Biochemist: The target is subunit IIB of a Bacillota PTS mannose/fructose/sorbose transporter: MIYLRLDERLLHGQVTTTWIGFLGIARIILADDEVAQNEIQCQLLKMSAPKEAKMLILTVEKAANILNDPRCEAMKILVICANPYNVLKLIESVPAIHDVNLANYGFQANPNGVNKKMLTSNLSVDPQELEVIQKIMAKDLNCYCQVLANQPKKTIVIH

The starting binder is an 82-residue minibinder: SDLFDEVDELAEELFEILKKNGPDKKIIKKFMKENMKSLAISEKNLDRYASELAERLKKGAGFDQDGIIFDSFMSIYGDKNN

Computed backbone of the complex, before any changes:
């Protein structure tokens, strides 16, 4: 089971730790081309991960190749992307992805974007990003916004 | 056992060898050659992958060396051009 999460903060605090415990996650993949090339940042992020879950930081392309391996089918994997473009790329490359949590974006990334719209209290997007979110939601997927595991899912409304 | 467990076992095995001998490229290359099928390594890339891991381990001194080996093996396995 692959749980794909959009979170611009990547791995942060008790939010991510609670999700790992709630879902029974054994494996985490951070899919980010820039972080994957920064060894110091990778090691610091891995030190912040819970001991119960093994973390791997990959480019988006390498993450897709790993996720398409049949030996991953029996695993619960949490995949985290920092932006909606990478979420869409993974969904288009990995047919097994059916669960997508658009949890947090647009407050650290693109904070001064023009004509931004709040899709939920945790999603702030400009027109280009909105088009990407619409493409994601047009897939036959379970798509929702849920920041904390003990909170109800928020419906993503596009007018 | 899953892919992560299989690769982690190989990473731990190489780590134990390198604890005794240091992060020597020749030792790494020999280990990779002996496990090419399990690590999905093509012969054309063997020398490059061994060199890259040796450099990562040197740059990563003070960090978890077993983890760096695991990351390198998983990255090789995900490499479409391998």
């Amino acid at each position: 089971m692959i749980y794909l999460r959009l979170d611009e903060r990547l791995l942060h605090g008790q939010v991510t730790t609670t999700w790992i415990g709630f879902l029974g996650i054994a494996r985490i993949i951070l899919a980010d081309d820039e972080v994957a090339q920064n060894e110091i940042q990778c090691q610091l992020l891995k030190m912040s991960a819970p001991k119960e879950a093994k973390m791997l930081i990959l480019t988006v392309e390498k993450a897709a190749n790993i996720l398409n391996d049949p030996r991953c089918e029996a695993m619960k994997i949490l995949v985290i992307c920092a932006n909606p473009y990478n979420v869409l790329k993974l969904i288009e490359s990995v047919p097994a992805i059916h669960d997508v949590n658009l949890a947090n974006y647009g407050f650290q990334a693109n904070p001064n974007g023009v004509n931004k719209k709040m899709l939920t209290s945790n999603l702030s997007v400009d027109p280009q990003e909105l088009e990407v979110i619409q493409k994601i939601m047009a897939k036959d997927l379970n798509c929702y916004c849920q920041v904390l595991a003990n909170q109800p899912k928020k419906t993503i409304v596009i007018h | 056992s899953d892919l992560f467990d299989e690769v982690d076992e190989l990473a731990e095995e190489l780590f134990e060898i390198l604890k005794k001998n240091g992060p020597d490229k020749k030792i790494i290359k020999k280990f990779m050659k002996e496990n090419m099928k399990s690590l999905a390594i093509s012969e054309k890339n063997l020398d490059r992958y061994a060199s890259e891991l040796a450099e990562r381990l040197k740059k990563g001194a003070g960090f978890d060396q077993d983890g760096i080996i695991f990351d390198s093996f998983m990255s090789i396995y995900g490499d479409k051009n391998n």

Where do they meet?

Structural biologist: At a hydrophobic target patch including L56, I66 and M75, bordered by R27, K46, K54 and R71, and along a target helix bearing E39, Q43 and M47. All structures and binding effects here are computed, not measured.

Biochemist: Is the binder predicted to gain or lose affinity with D2N and G67E?

Structural biologist: Likely to gain, so this becomes the parent sequence. N2 stays against target M75 but gives up the salt bridge to target R27, while E67, like the glycine, only grazes target K46. Binder F4 shifts from target I29 toward C72 and I77. These contacts don't clearly explain the gain.

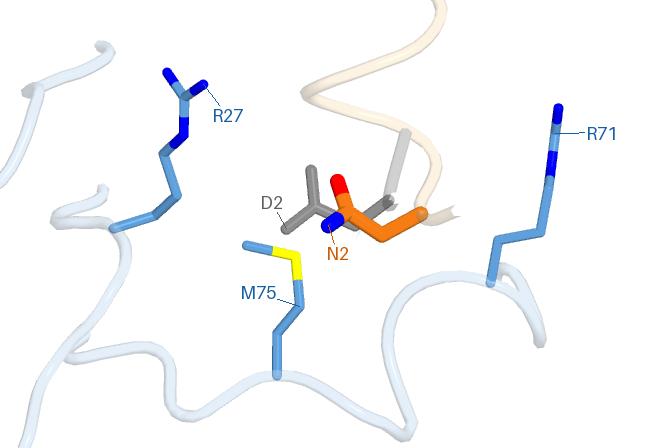
D2N beside target R27, R71 and M75, with the old side chain gray, the new one orange and target residues blue. Dashes in these pictures mark polar contacts in a single prediction; the text follows the consensus of the predictions, so the two can differ.

Biochemist: How do you rate N2M, L3E and Y77K?

Structural biologist: Very harmful, most likely; the binder cannot be placed reliably. In the parent sequence, L3 in the first helix and Y77 in the fourth both contact target D69 and R71. Charged replacements may suit that packing poorly.

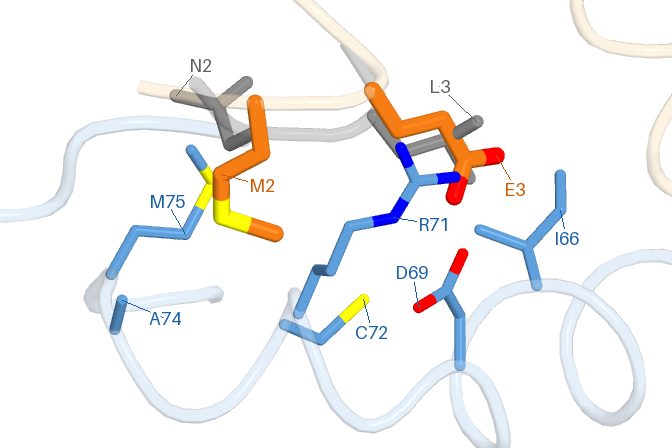
L3E and N2M near target D69, R71 and M75.

Biochemist: Are L3I and F70Y likely to hurt the interaction?

Structural biologist: No, predicted binding stays about the same, and neither is kept. I3 retains target R71 but loses D69, while Y70 rests on target L56, which phenylalanine only brushes.

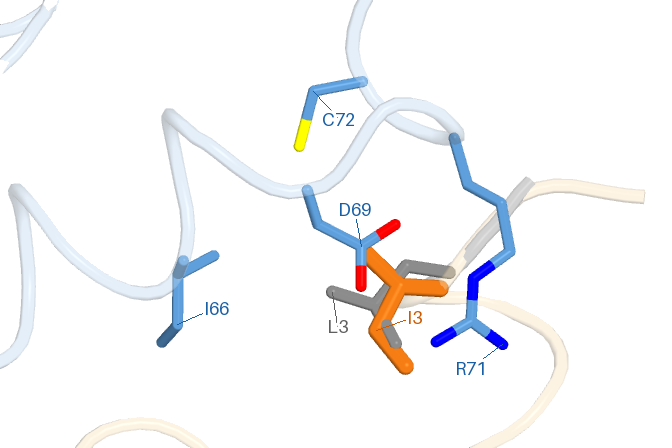
L3I beside target I66, D69, R71 and C72.

Biochemist: Is E6Q with F70W a gain or a loss?

Structural biologist: A large predicted loss. Q6 replaces the salt bridge to target R71 with a hydrogen bond, and W70 lies against target K54 and L56. Lost charge pairing or the indole's bulk could be responsible.

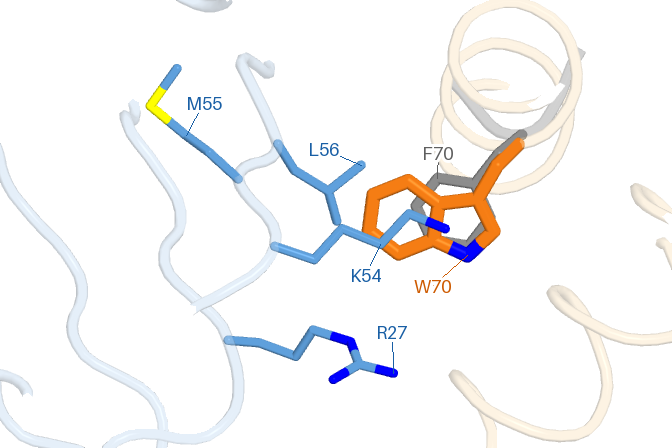
F70W near target R27, K54 and L56.

Biochemist: How do F4Y and M74V compare with the parent sequence?

Structural biologist: Expected affinity falls sharply, with no dependable binding arrangement. F4 normally nestles among target R27, C72, M75 and I77, and M74 covers target L56 and I66. Burying a hydroxyl may be costly, and valine may be too short.

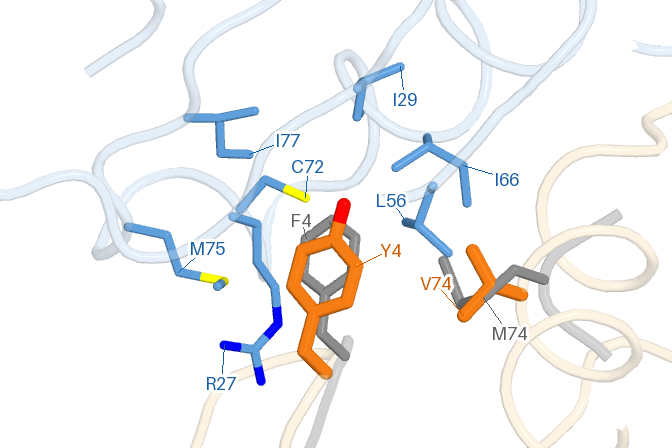
F4Y and M74V among target L56, I66, C72, M75 and I77.

Biochemist: Is a design with S38D and G60F expected to gain or lose affinity?

Structural biologist: Likely to gain, and both join the parent sequence. These loop positions start with no steady contact. Now D38 pairs with target R71, and F60 lies across target E39, I40 and Q43. Binder K59 also pairs with target E39. Together these additions apparently outweigh binder Y77's lost hydrogen bonds to target D69 and R71.

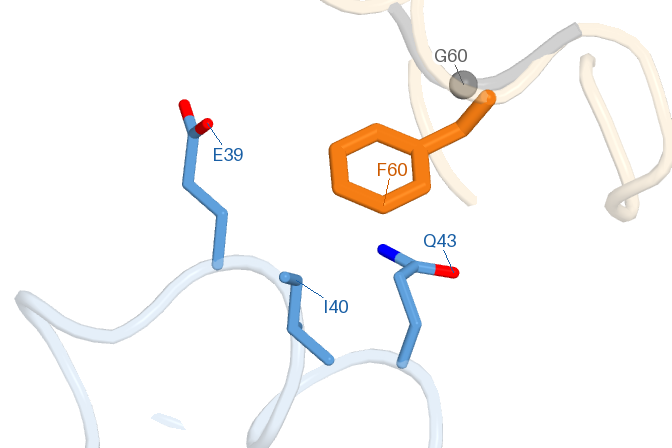
G60F beside target E39, I40 and Q43.

Biochemist: How would you rate F63D with E67M?

Structural biologist: Harmful, by prediction. D63 abandons the ring's packing against target Q43 and M47. M67 still touches target K46 but cannot form the salt bridge that E67 now makes. Either loss could matter.

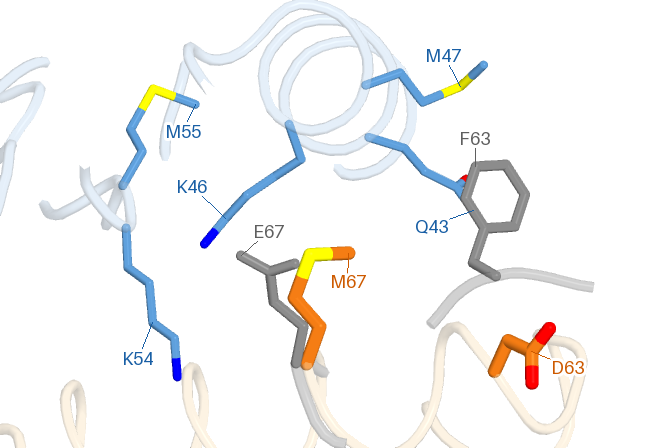
E67M and F63D near target Q43, K46 and M47.

Biochemist: Would F4M and F70A hurt the interaction?

Structural biologist: Yes, they are expected to. M4 picks up target L56 but loses I66 and I77, and A70 gives up a faint contact with target L56. Binder E6 also loses its salt bridge to target R71. A flexible chain may fill the pocket less well than a ring.

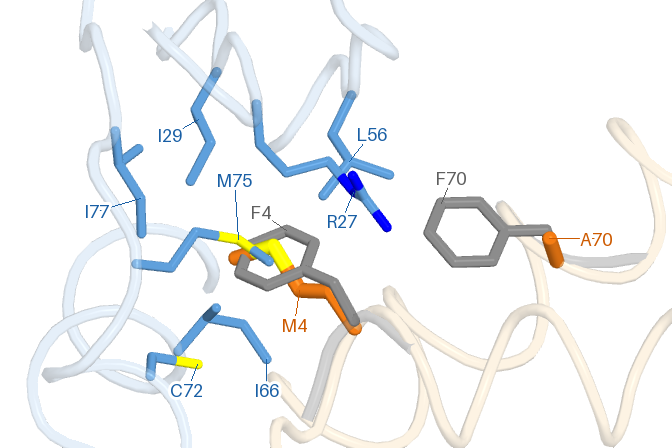
F4M and F70A among target L56, I66, M75 and I77.

Biochemist: Are D8E and F63L a gain or a loss?

Structural biologist: Neither in the predictions, so the parent sequence stands. E8 keeps the salt bridge to target K54 and adds one to R27, while L63 holds target Q43 but loses M47. The effects may cancel, or both may be small.

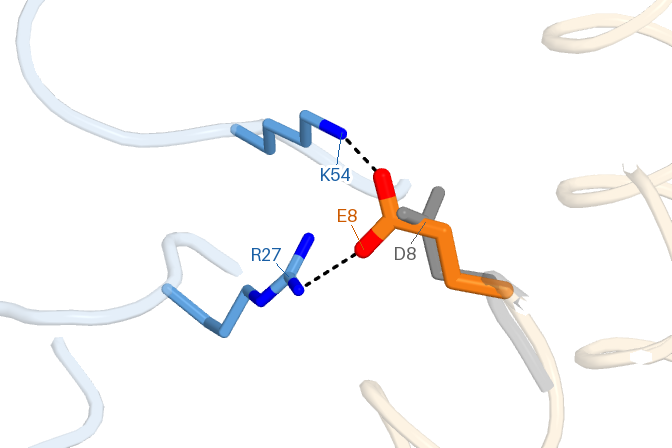
D8E beside target R27 and K54.

Biochemist: Does F4A with D71F gain or lose predicted affinity compared with the parent sequence?

Structural biologist: It loses much of its predicted affinity, and the binder's position becomes uncertain. Alanine removes the ring that contacts target R27, I66, C72, M75 and I77, while F71 cannot keep aspartate's salt bridge to target K46. Either could undo the interface.

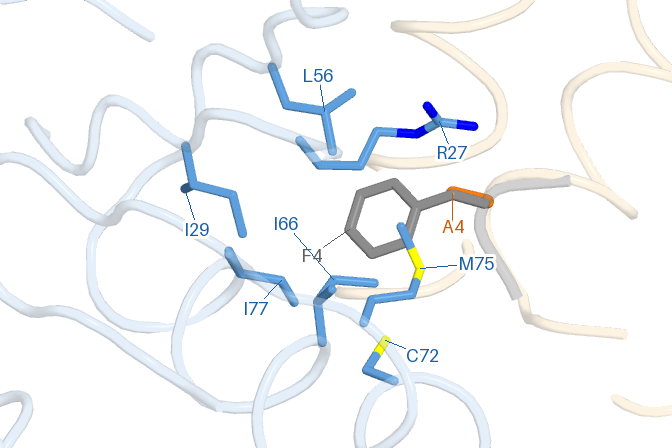
F4A among target R27, I66, C72, M75 and I77.

Biochemist: Is a design combining D8E, E55R and R56K expected to gain or lose affinity?

Structural biologist: It gains predicted affinity, and all three carry forward. E8 again bridges target R27 and K54. In the binder's third helix, R55 replaces an unengaged acid and pairs with target E39, while K56 merely leans on that glutamate, losing arginine's salt bridge. Better charge matching is plausible, though no substitution can take sole credit.

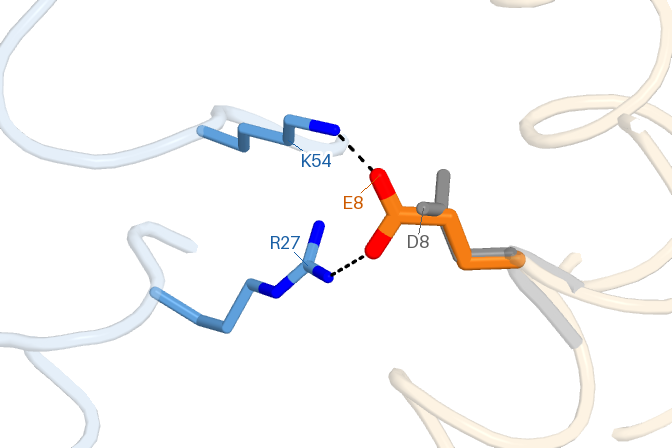
D8E with target R27 and K54.

Biochemist: How do you rate F63L, Y77K and G78A?

Structural biologist: Very harmful, by prediction; no convincing complex emerges. In the parent sequence, F63 covers target Q43 and M47, Y77 skims target I66 and R71, and G78 makes a backbone hydrogen bond to target N65. Since F63L is tolerated alongside D8E, suspicion falls on the other two.

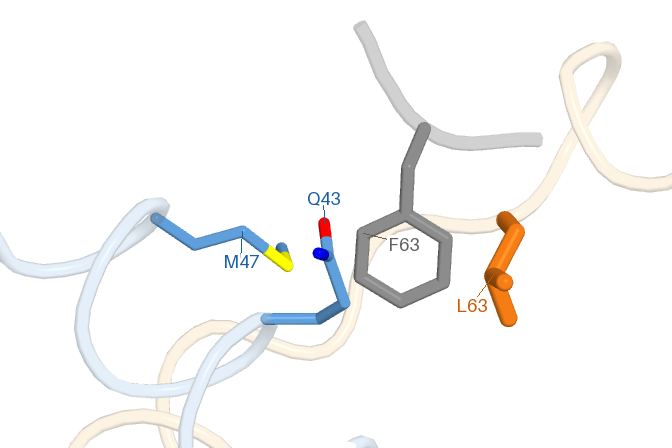
F63L laid onto the earlier design's pose, beside target Q43 and M47.

Biochemist: Are E8D, I68H and S75Y likely to hurt the interaction?

Structural biologist: Yes, they are predicted to. D8 keeps both salt bridges, and H68 turns a glancing contact with target Q43 into a hydrogen bond. Y75 trades serine's hydrogen bond to target K62 for packing against L58 and K62. Its bulk may explain why binder D79 loses contact with that lysine.

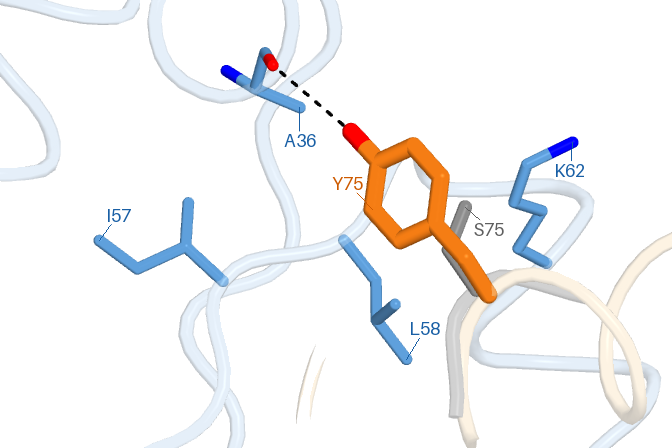
S75Y near target L58 and K62.

Biochemist: Are R55N and F60Y a gain or a loss?

Structural biologist: Seemingly a loss; modelled binding weakens. N55 loses the salt bridge to target E39. Y60 hydrogen-bonds to that glutamate but leaves target I40 and Q43, which seems poor compensation.

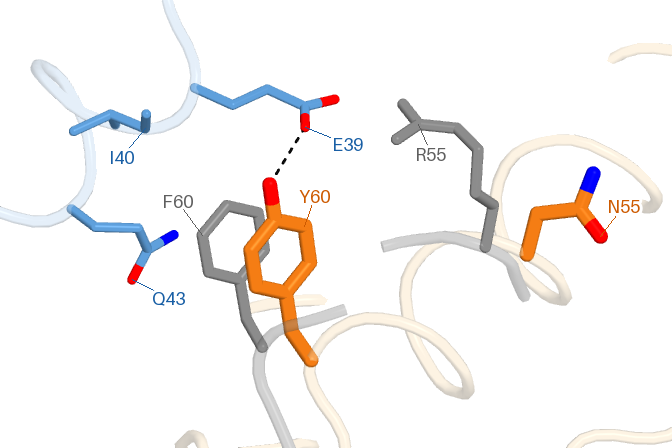
F60Y and R55N beside target E39, I40 and Q43.

Biochemist: How does a design with F4I, F60Y and D71Y compare with the parent sequence?

Structural biologist: It shows a large predicted loss. I4 keeps target R27 and M75 but loses I66, C72 and I77. Y60 again hydrogen-bonds to target E39 and leaves Q43. Y71 exchanges the salt bridge to target K46 for packing there and on I57, plus a hydrogen bond to I57's backbone. An underfilled pocket and lost charge may both contribute.

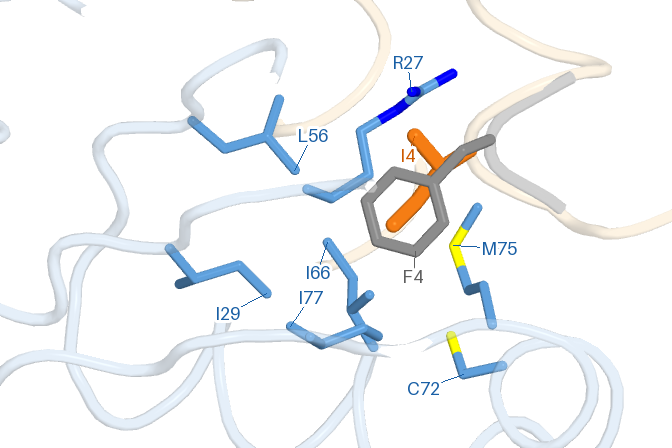
F4I among target R27, I66, C72, M75 and I77.

Biochemist: Which design comes out best overall?

Structural biologist: The one carrying D2N, D8E, S38D, E55R, R56K, G60F and G67E, predicted to bind far better than the start: SNLFDEVEELAEELFEILKKNGPDKKIIKKFMKENMKDLAISEKNLDRYASELARKLKKFAGFDQDEIIFDSFMSIYGDKNN

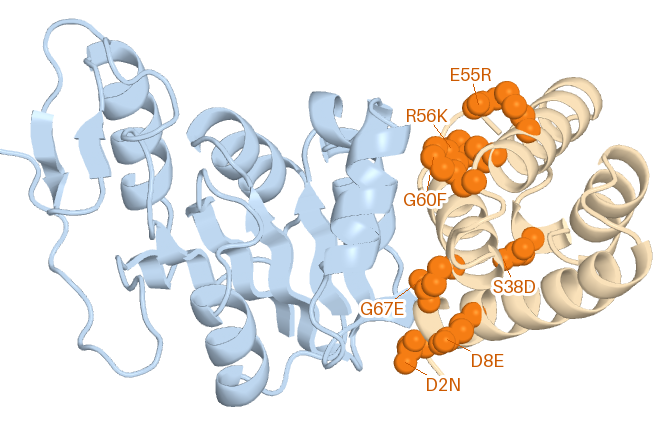
The final complex, with the target pale blue, the binder pale orange and side chains that differ from the start as orange spheres.

Biochemist: What does this target want from a binder?

Structural biologist: The predictions favor a hydrophobic center of binder L3, F4 and M74, with F60 and F63 against the target's E39 to M47 stretch. Around it, they favor acids at binder positions 5, 6, 8, 38, 67 and 71, facing target R27, K46, K54 and R71, and basic side chains at 55 and 59, facing target E39.

They disfavor every design replacing binder F4 or putting lysine at 77, along with those neutralizing 6, 67 or 71, or placing tryptophan at 70 or tyrosine at 60 or 75. These substitutions all come in combinations, so individual blame remains an inference.